# Replacement by replacement: a nanobody against a Caldisphaera glycosyltransferase

The target was the glycosyltransferase family A protein from Caldisphaera lagunensis.

Target sequence: MNNQFISVIVTAHNRKKYLPYALQSLEKQTLDKDKFEVIVVKNFEDQLSDKIIERNNWKNIVTEENNTLGEKLSLGIDESKGDIITFLEDDTYKPERLMYIYKSFQKIKT

Starting nanobody, numbered sequentially along the chain: QVQLVESGGGLVQAGGSLRLSCAASGSDYIILEMGWYRQAPGKQRELVAAIDYDGDTDYADSVKGRFTLSRDNAKNTVYLQMNSLKPEDTAVYYCNVYDTYQYWGQGTQVTVSS

Computed backbone of the complex, before any changes:
């Protein structure tokens, strides 16, 4: 099956500084947008991040302030529909990152 | 492609003031950081001041209290007010913006005479 779908789970905890950078790096991926989804799980409100999430119709899960990383990951995984799950926190993806992942799984034949 | 239009450089006497501006256009993204770097002859390019979308600023120690950085998010324009200028501030000043790539202006000369 050559029609893979990627779920990108973006977690953010108490530090809103990096989240807009991570989100915009996902906006500029070379992989077609119909090949991936983004699920954001954060324990804070952030107007700039929410603007980016909304304009892309990405999922936005806001948790309790004391939620753990493991709990955030579980929430993101539960909402995911992807055959491939990848994670992003406090970092950015290069524009070709999701295309590289997509093509790598296309080369792995069952 | 982001395009940067810099203005405001020139020649000024020590103790004087200049205001630099840089307008960014052509980005499909929110411009997350804007700022200024400078390079004097024979020296490496150094940060002068940077400002993020929320207005949080970072200044080089050598300019704190003399330079003020601000931005207008609606115009994607950053302003550097330079007061109490010293001959040591003489350099080419480069606008820098970040949306997911780094973009650099062509540079504007600031010359402070003693």
């Amino acid at each position: 099956m050559n029609n893979q779908f990627i779920s990108v789970i973006v977690t953010a905890h108490n530090r809103k500084k990096y989240l807009p950078y991570a989100l915009q790096s996902l906006e500029k991926q070379t992989l077609d947008k119909d090949k991936f989804e983004v699920i954001v799980v954060k324990n804070f409100e952030d107007q700039l991040s929410d603007k980016i999430i909304e304009r892309n119709n990405w999922k936005n899960i806001v948790t309790e302030e004391n939620n753990t990383l493991g709990e955030k990951l579980s929430l993101g995984i539960d909402e995911s529909k992807g055959d491939i799950i990848t994670f992003l926190e406090d970092d950015t993806y290069k524009p070709e990152r999701l295309m590289y992942i997509y093509k790598s799984f296309q080369k792995i034949k069952t | 492609q982001v395009q940067l239009v810099e203005s405001g450089g020139g020649l000024v006497q020590a103790g004087g003031s200049l205001r630099l501006s840089c307008a960014a256009s052509g980005s499909d993204y929110i411009i997350l950081e804007m700022g200024w770097y400078r390079q004097a002859p024979g020296k490496q390019r150094e940060l002068v001041a940077a400002i993020d979308y929320d207005g949080d600023t970072d200044y080089a120690d050598s300019v704190k209290g003399r330079f003020t950085l601000s931005r207008d998010n609606a115009k994607n324009t950053v302003y550097l007010q330079m007061n109490s200028l010293k001959p040591e501030d003489t350099a080419v000043y480069y606008c820098n913006v970040y949306d997911t790539y780094q973009y650099w202006g062509q540079g504007t000369q600031v010359t402070v005479s003693s």

Every structure and binding effect described here was predicted by computation rather than measured.

## Round 1: Tyr29Gly

In the starting design, the binder's Tyr29, in the CDR1 loop, lay against target residues Glu27 and Lys28. With glycine there, engagement with the target likely faded, and the starting design remained the current lead.

The variant could not be placed reliably on the target. Glycine removes the ring and loosens the backbone, and either change could have been responsible.

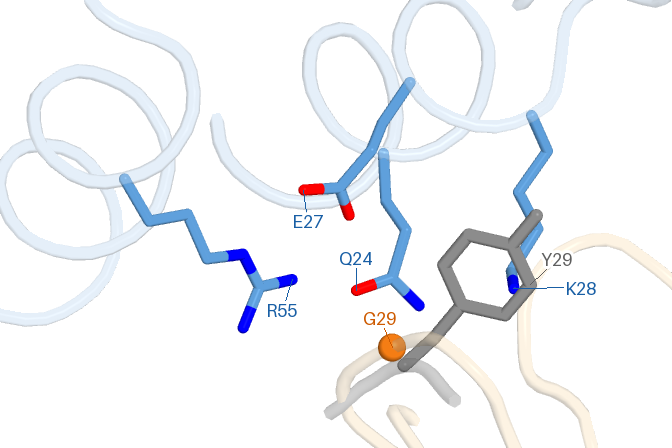
Tyr29Gly, with the old side chain in gray, the new residue in orange, and target Gln24, Glu27, Lys28 and Arg55 in blue. The close-ups each come from a single predicted structure, whose polar contacts are dashed; the text counts only contacts that most of the models share.

## Round 2: Asp52Asn

The binder's Asp52, in CDR2, only grazed target Tyr21. Once it became asparagine, the binder was predicted to grip more loosely than the current lead, so aspartate stayed.

No dependable model of the complex emerged. Asparagine is similar in size but neutral, which suggested that the charge mattered, although so faint a contact did not explain why.

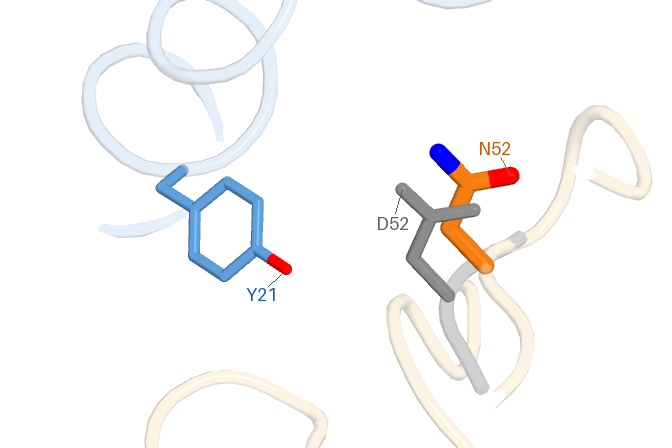
Asp52Asn beside target Tyr21.

## Round 3: Leu32Gln

Leu32, in the binder's CDR1, nestled against Pro20, Tyr21 and Gln24 on a target helix. Predicted affinity after Leu32Gln stood far below that of the current lead, and the replacement was dropped.

The variant's position on the target was uncertain. A polar amide was probably a poor substitute for leucine against proline and tyrosine rings, where it would shed water with little in return.

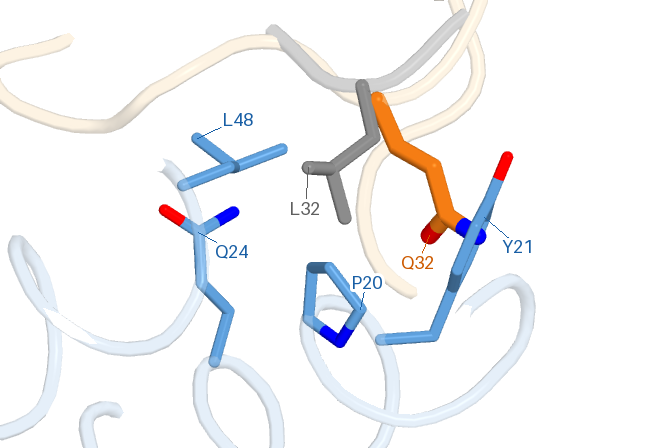
Leu32Gln laid onto the earlier design's pose, with target Pro20, Tyr21, Gln24 and Leu48.

## Round 4: Ile30Leu

The binder's Ile30, in CDR1, packed against target Leu48, Ile52 and Arg55 and made a backbone hydrogen bond to target Gln24. For the Ile30Leu variant, computed affinity fell steeply relative to the current lead, which kept its isoleucine.

No trustworthy contacts could be read. Leucine has the same atoms as isoleucine but branches farther from the backbone, so this patch apparently demanded a particular shape as well as hydrophobicity.

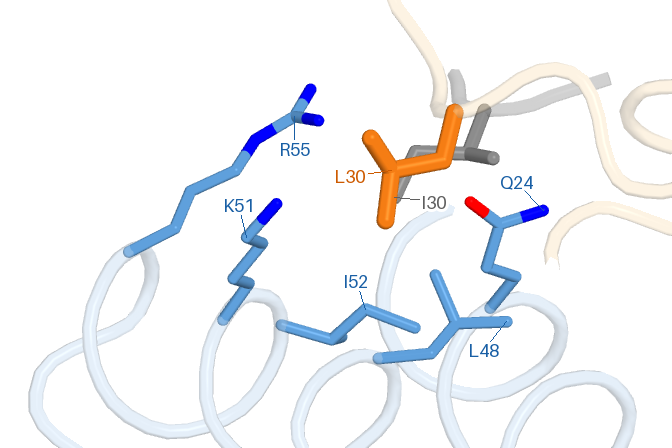
Ile30Leu among target Gln24, Leu48, Ile52 and Arg55.

## Round 5: Asp99Glu

Asp99, in the binder's CDR3, made a backbone hydrogen bond to target Gln24. The binder bearing Asp99Glu was predicted to engage the target about as tightly as the current lead did, and it was not adopted.

The hydrogen bond survived, as it could well do without relying on the side chain. Binder Thr100 gained a backbone hydrogen bond to target Lys28, while binder Tyr29 lost its packing against that lysine. With the charge preserved, these shifts may have cancelled out.

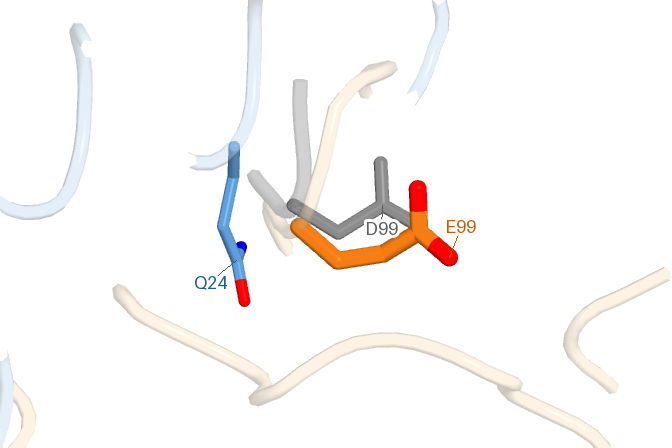
Asp99Glu next to target Gln24.

## Round 6: Tyr101Trp

The binder's Tyr101, also in CDR3, rested on target Lys28 and Pro95. The computed outcome of Tyr101Trp was a loss of binding, leaving the current lead unchanged.

The model settled on no convincing arrangement. Tryptophan's fused rings may have been too bulky for the space beside these target residues.

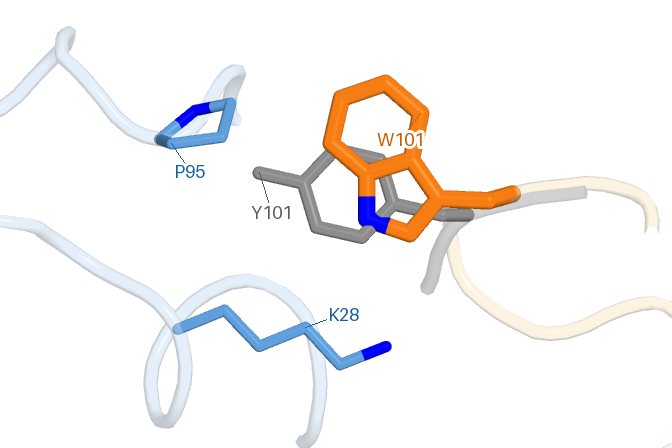
Tyr101Trp with target Lys28 and Pro95.

## Round 7: Tyr53Phe

Tyr53, in the binder's CDR2, leaned on target Leu48. The Tyr53Phe variant's engagement was predicted to fade, and tyrosine was retained.

Where the variant sat was unclear. Phenylalanine lacks only the hydroxyl, so that group seemed to contribute, though no hydrogen bond to the target had been seen that would explain it.

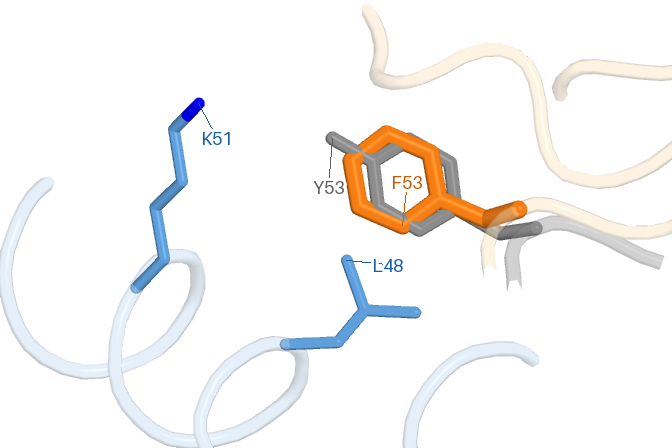
Tyr53Phe near target Leu48 and Lys51.

## Round 8: Glu33Leu

The binder's Glu33, in CDR1, both packed against target Tyr21 and hydrogen-bonded to it. Once Glu33Leu was made, the binder was expected to grip far more loosely than the current lead, so glutamate stayed.

No reliable complex was obtained. Leucine's side chain cannot hydrogen-bond, but removing a charge or exposing a greasy group could also have hurt, and this round could not separate those effects.

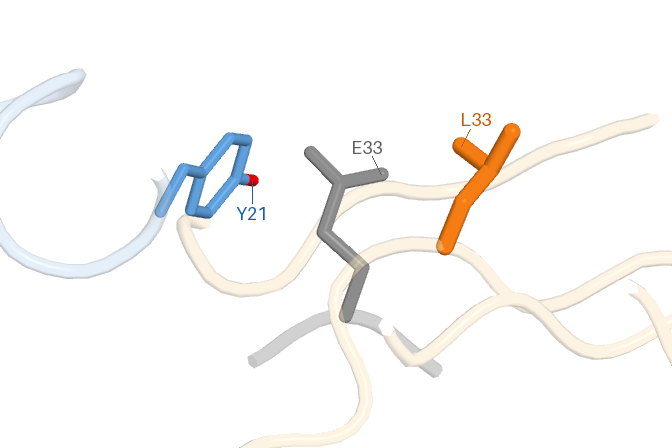
Glu33Leu alongside target Tyr21.

## Round 9: Asp52Thr

Threonine was next to replace the binder's Asp52, at the fringe of target Tyr21. Modelled affinity after Asp52Thr stood below that of the current lead, and the variant was set aside.

Its contacts could not be assigned with confidence. Two differently shaped neutral residues had now fallen short, hinting at a role for the carboxylate, perhaps in organizing the binder's own loop.

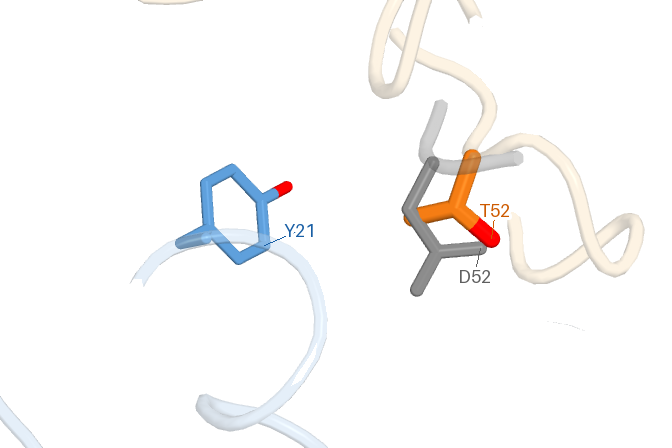
Asp52Thr with target Tyr21.

## Round 10: Leu32Tyr

This replacement put an aromatic ring where the binder's Leu32 met target Pro20, Tyr21 and Gln24. Predicted affinity fell sharply relative to the current lead, so leucine was kept.

The variant found no well-defined seat on the target. Tyrosine offers plenty of nonpolar surface, but its long, rigid side chain probably could not fit where leucine had.

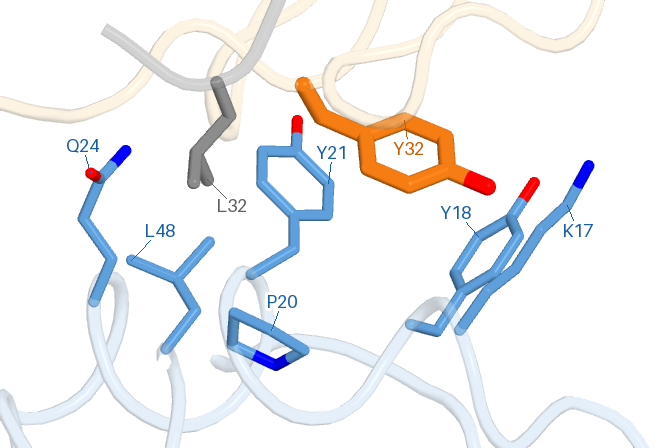
Leu32Tyr amid target residues including Pro20, Tyr21, Gln24 and Leu48.

## Round 11: Tyr53Met

Here a flexible chain replaced the ring of binder Tyr53, which lay against target Leu48. The binder bearing Tyr53Met was computed to engage the target far less tightly than the current lead did, and it was discarded.

Its placement was again unresolved. Phenylalanine had kept the ring and cost less, suggesting that the flat aromatic surface and the hydroxyl each contributed.

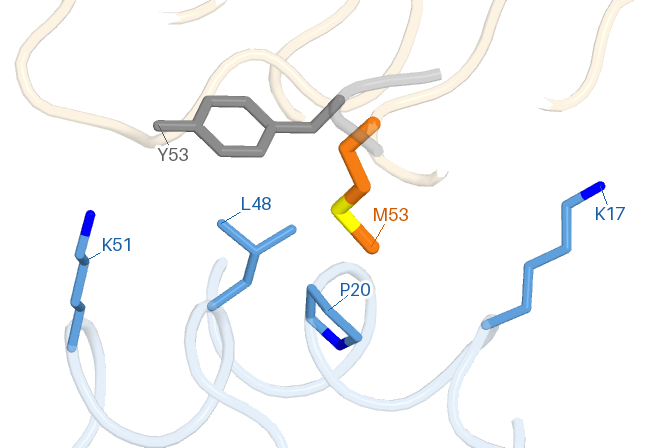
Tyr53Met near target Lys17, Pro20, Leu48 and Lys51.

## Round 12: Ile30Met

Methionine took the place of binder Ile30, which sat on target Leu48, Ile52 and Arg55. The predicted outcome was a large loss of binding, and the starting design continued as the current lead.

No credible interface could be modelled. Like leucine, methionine is hydrophobic but lacks a branch next to the backbone. That branch may have both filled the patch and steadied CDR1.

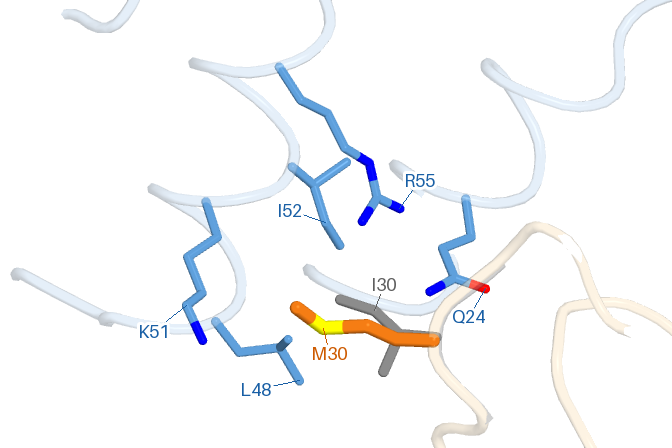
Ile30Met with target Gln24, Leu48, Ile52 and Arg55.

## Round 13: Tyr98Lys

The binder's Tyr98, in CDR3, packed against target Tyr21. With lysine there, predicted engagement intensified, and the Tyr98Lys variant became the current lead.

Lys98 scarcely reached target Tyr21, and binder Glu33 lost both its hydrogen bond and its packing with that residue. Binder Thr100 shifted its packing from target Gln24 to Ser25. These contacts did not explain the gain, though removing the ring may have let CDR3 settle differently. They also suggested that the Glu33 hydrogen bond was not the whole story in round 8.

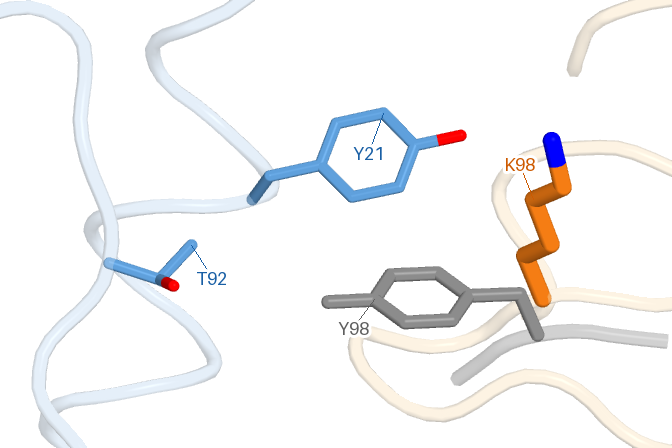
Tyr98Lys with target Tyr21 and Thr92.

## Round 14: Thr100Val

In the new lead, the binder's Thr100 touched target Ser25 and Lys28. Once Thr100Val was made, the binder was predicted to grip more tightly than the current lead, and valine was carried forward with Lys98.

Val100 kept those contacts and added packing against target Gln24 and Thr92. Valine has nearly the shape of threonine, with a methyl in place of the hydroxyl. It probably tucked in more readily because it had no polar group to bury.

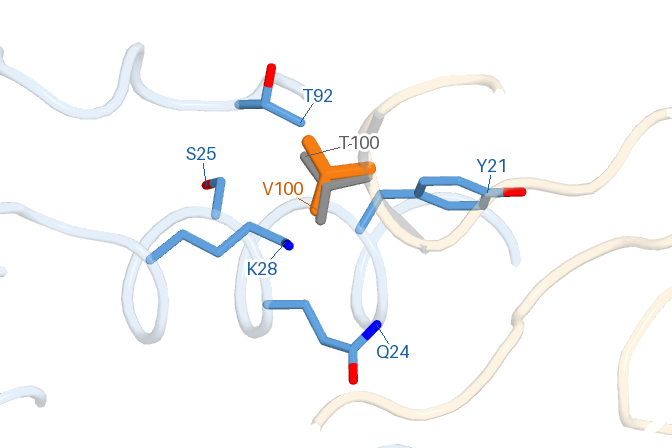
Thr100Val among target Gln24, Ser25, Lys28 and Thr92.

## Round 15: Asp99Phe

By now the binder's Asp99 formed a salt bridge with target Lys28 as well as its backbone hydrogen bond to target Gln24. Computed affinity after Asp99Phe stood below that of the current lead, so aspartate remained.

Phenylalanine kept the backbone bond but lost the salt bridge. In CDR1, Ile30 also came away from target Arg55, and Leu32 from target Gln24. Since glutamate had been tolerated in the starting design, negative charge seemed to be the useful feature here.

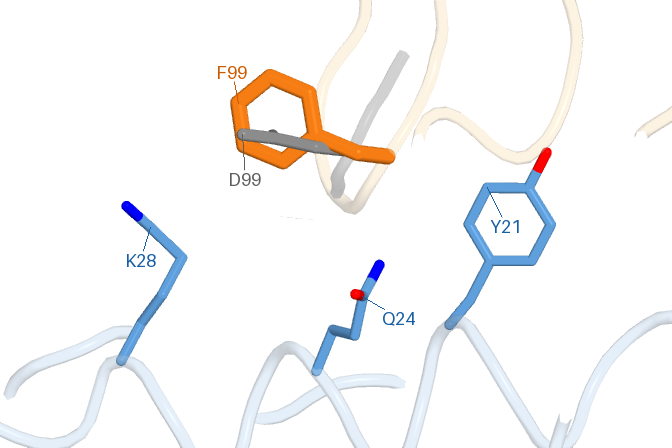
Asp99Phe beside target Tyr21, Gln24 and Lys28.

## Round 16: Leu32Phe

The binder's Leu32 still lay against target Pro20, Tyr21 and Gln24. For the Leu32Phe variant, modelled affinity fell far below that of the current lead, and the replacement was dropped.

No binding geometry could be trusted. Phenylalanine has no hydroxyl, so polarity alone could not account for the results at this position. Glutamine, tyrosine and phenylalanine together pointed to a need for leucine's compact, aliphatic shape.

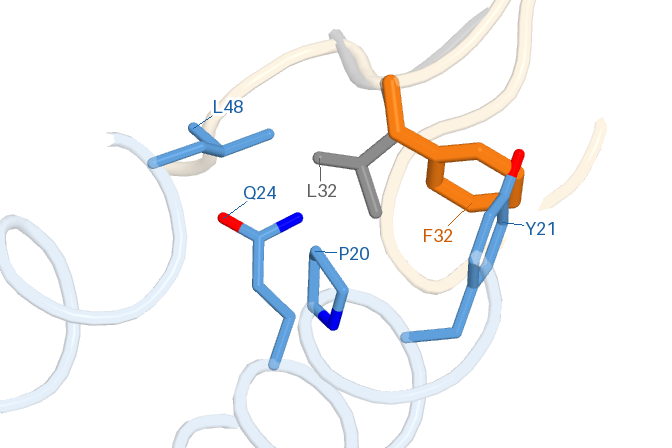
Leu32Phe laid onto the earlier design's pose, with target Pro20, Tyr21, Gln24 and Leu48.

## Round 17: Val100Trp

The binder's Val100 sat among target Gln24, Ser25, Lys28 and Thr92. The binder bearing Val100Trp was predicted to engage the target much less tightly than the current lead did, and valine stayed.

The complex could not be modelled with confidence. A site that accommodated threonine and preferred valine most likely had no room for tryptophan.

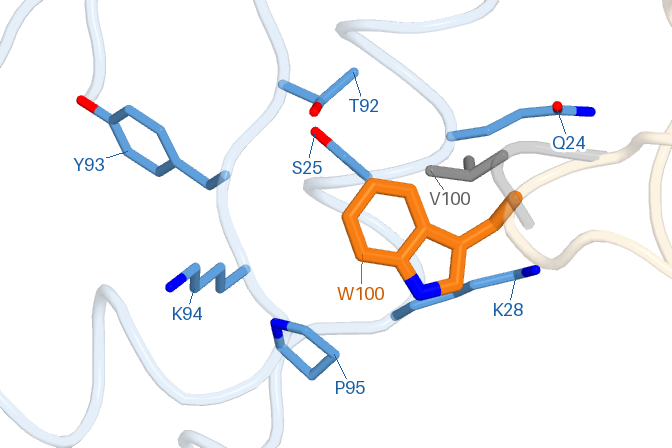
Val100Trp with target residues including Gln24, Ser25, Lys28 and Thr92.

## Round 18: Tyr101Glu

In the current lead, the binder's Tyr101 packed only against target Lys28. The predicted outcome of Tyr101Glu was a gain in binding, and it joined Lys98 and Val100 in a new lead.

Glu101 made just glancing contact with target Lys28, with no salt bridge, so direct contacts did not account for the gain. Longer-range attraction to the lysine was plausible, as was relief from bulk, which would also fit the result with tryptophan in round 6.

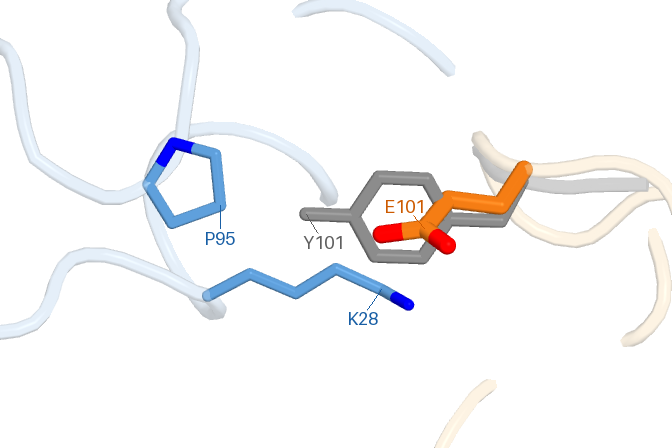
Tyr101Glu near target Lys28 and Pro95.

## Round 19: Tyr29Lys

The binder's Tyr29 still rested against target Glu27 and Lys28. The Tyr29Lys variant's engagement was predicted to fade greatly, and the current lead was retained.

Lys29 touched target Gln24, Glu27 and Lys28 but formed no salt bridge with the glutamate. Binder Glu101 gained a salt bridge to target Lys28, while binder Val100 lost contact with target Thr92. This mixture did not readily explain so large a drop. Taken with the glycine result, it suggested that the tyrosine ring itself mattered.

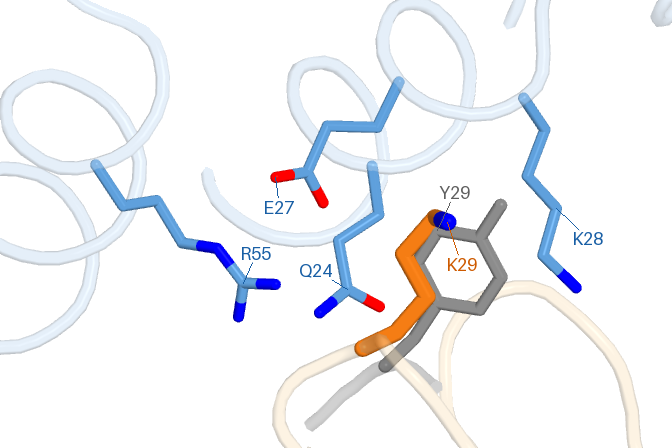
Tyr29Lys with target Gln24, Glu27, Lys28 and Arg55.

## The resulting design

The best design combined Tyr98Lys, Thr100Val and Tyr101Glu, all in CDR3. It was predicted to bind far better than the starting nanobody, and its interface was modelled with confidence.

Final sequence: QVQLVESGGGLVQAGGSLRLSCAASGSDYIILEMGWYRQAPGKQRELVAAIDYDGDTDYADSVKGRFTLSRDNAKNTVYLQMNSLKPEDTAVYYCNVKDVEQYWGQGTQVTVSS

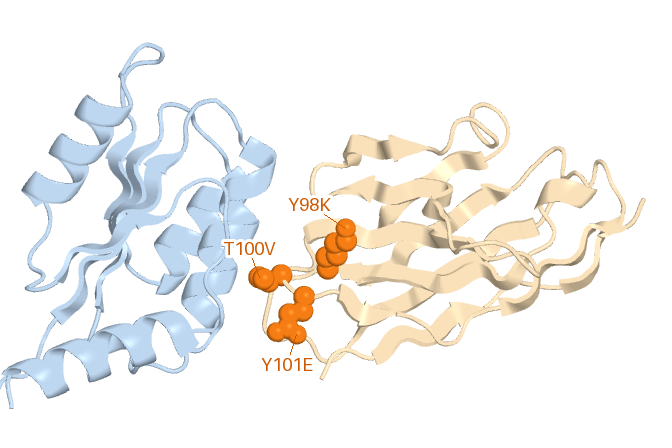
The whole final complex, with the target in pale blue, the binder in pale orange, and side chains that differ from the start as orange spheres.

## What this target wants from a binder

The predictions favored close-fitting side chains against a mostly helical target surface. In CDR1, they favored tyrosine at 29 against target Glu27 and Lys28, isoleucine at 30 against target Leu48, Ile52 and Arg55, and leucine at 32 against target Pro20, Tyr21 and Gln24. In CDR2, they favored tyrosine at 53, hydroxyl included, against target Leu48. Binder positions 30 and 99 also made backbone hydrogen bonds to target Gln24.

In CDR3, the predictions favored an acid at 99 to pair with target Lys28, and a small, nonpolar valine at 100 among target Gln24, Ser25, Lys28 and Thr92. At binder positions 98 and 101, lysine and glutamate respectively were preferred to tyrosine, despite making little contact.

The predictions argued against aromatic rings at binder positions 32 and 99, tryptophan at 100 or 101, and glycine or lysine at 29. They also disfavored the neutral replacements tried for binder Glu33 and Asp52, although neither carried the final interface. Even swaps of similar size, such as Ile30Leu and Leu32Gln, came at a large predicted cost.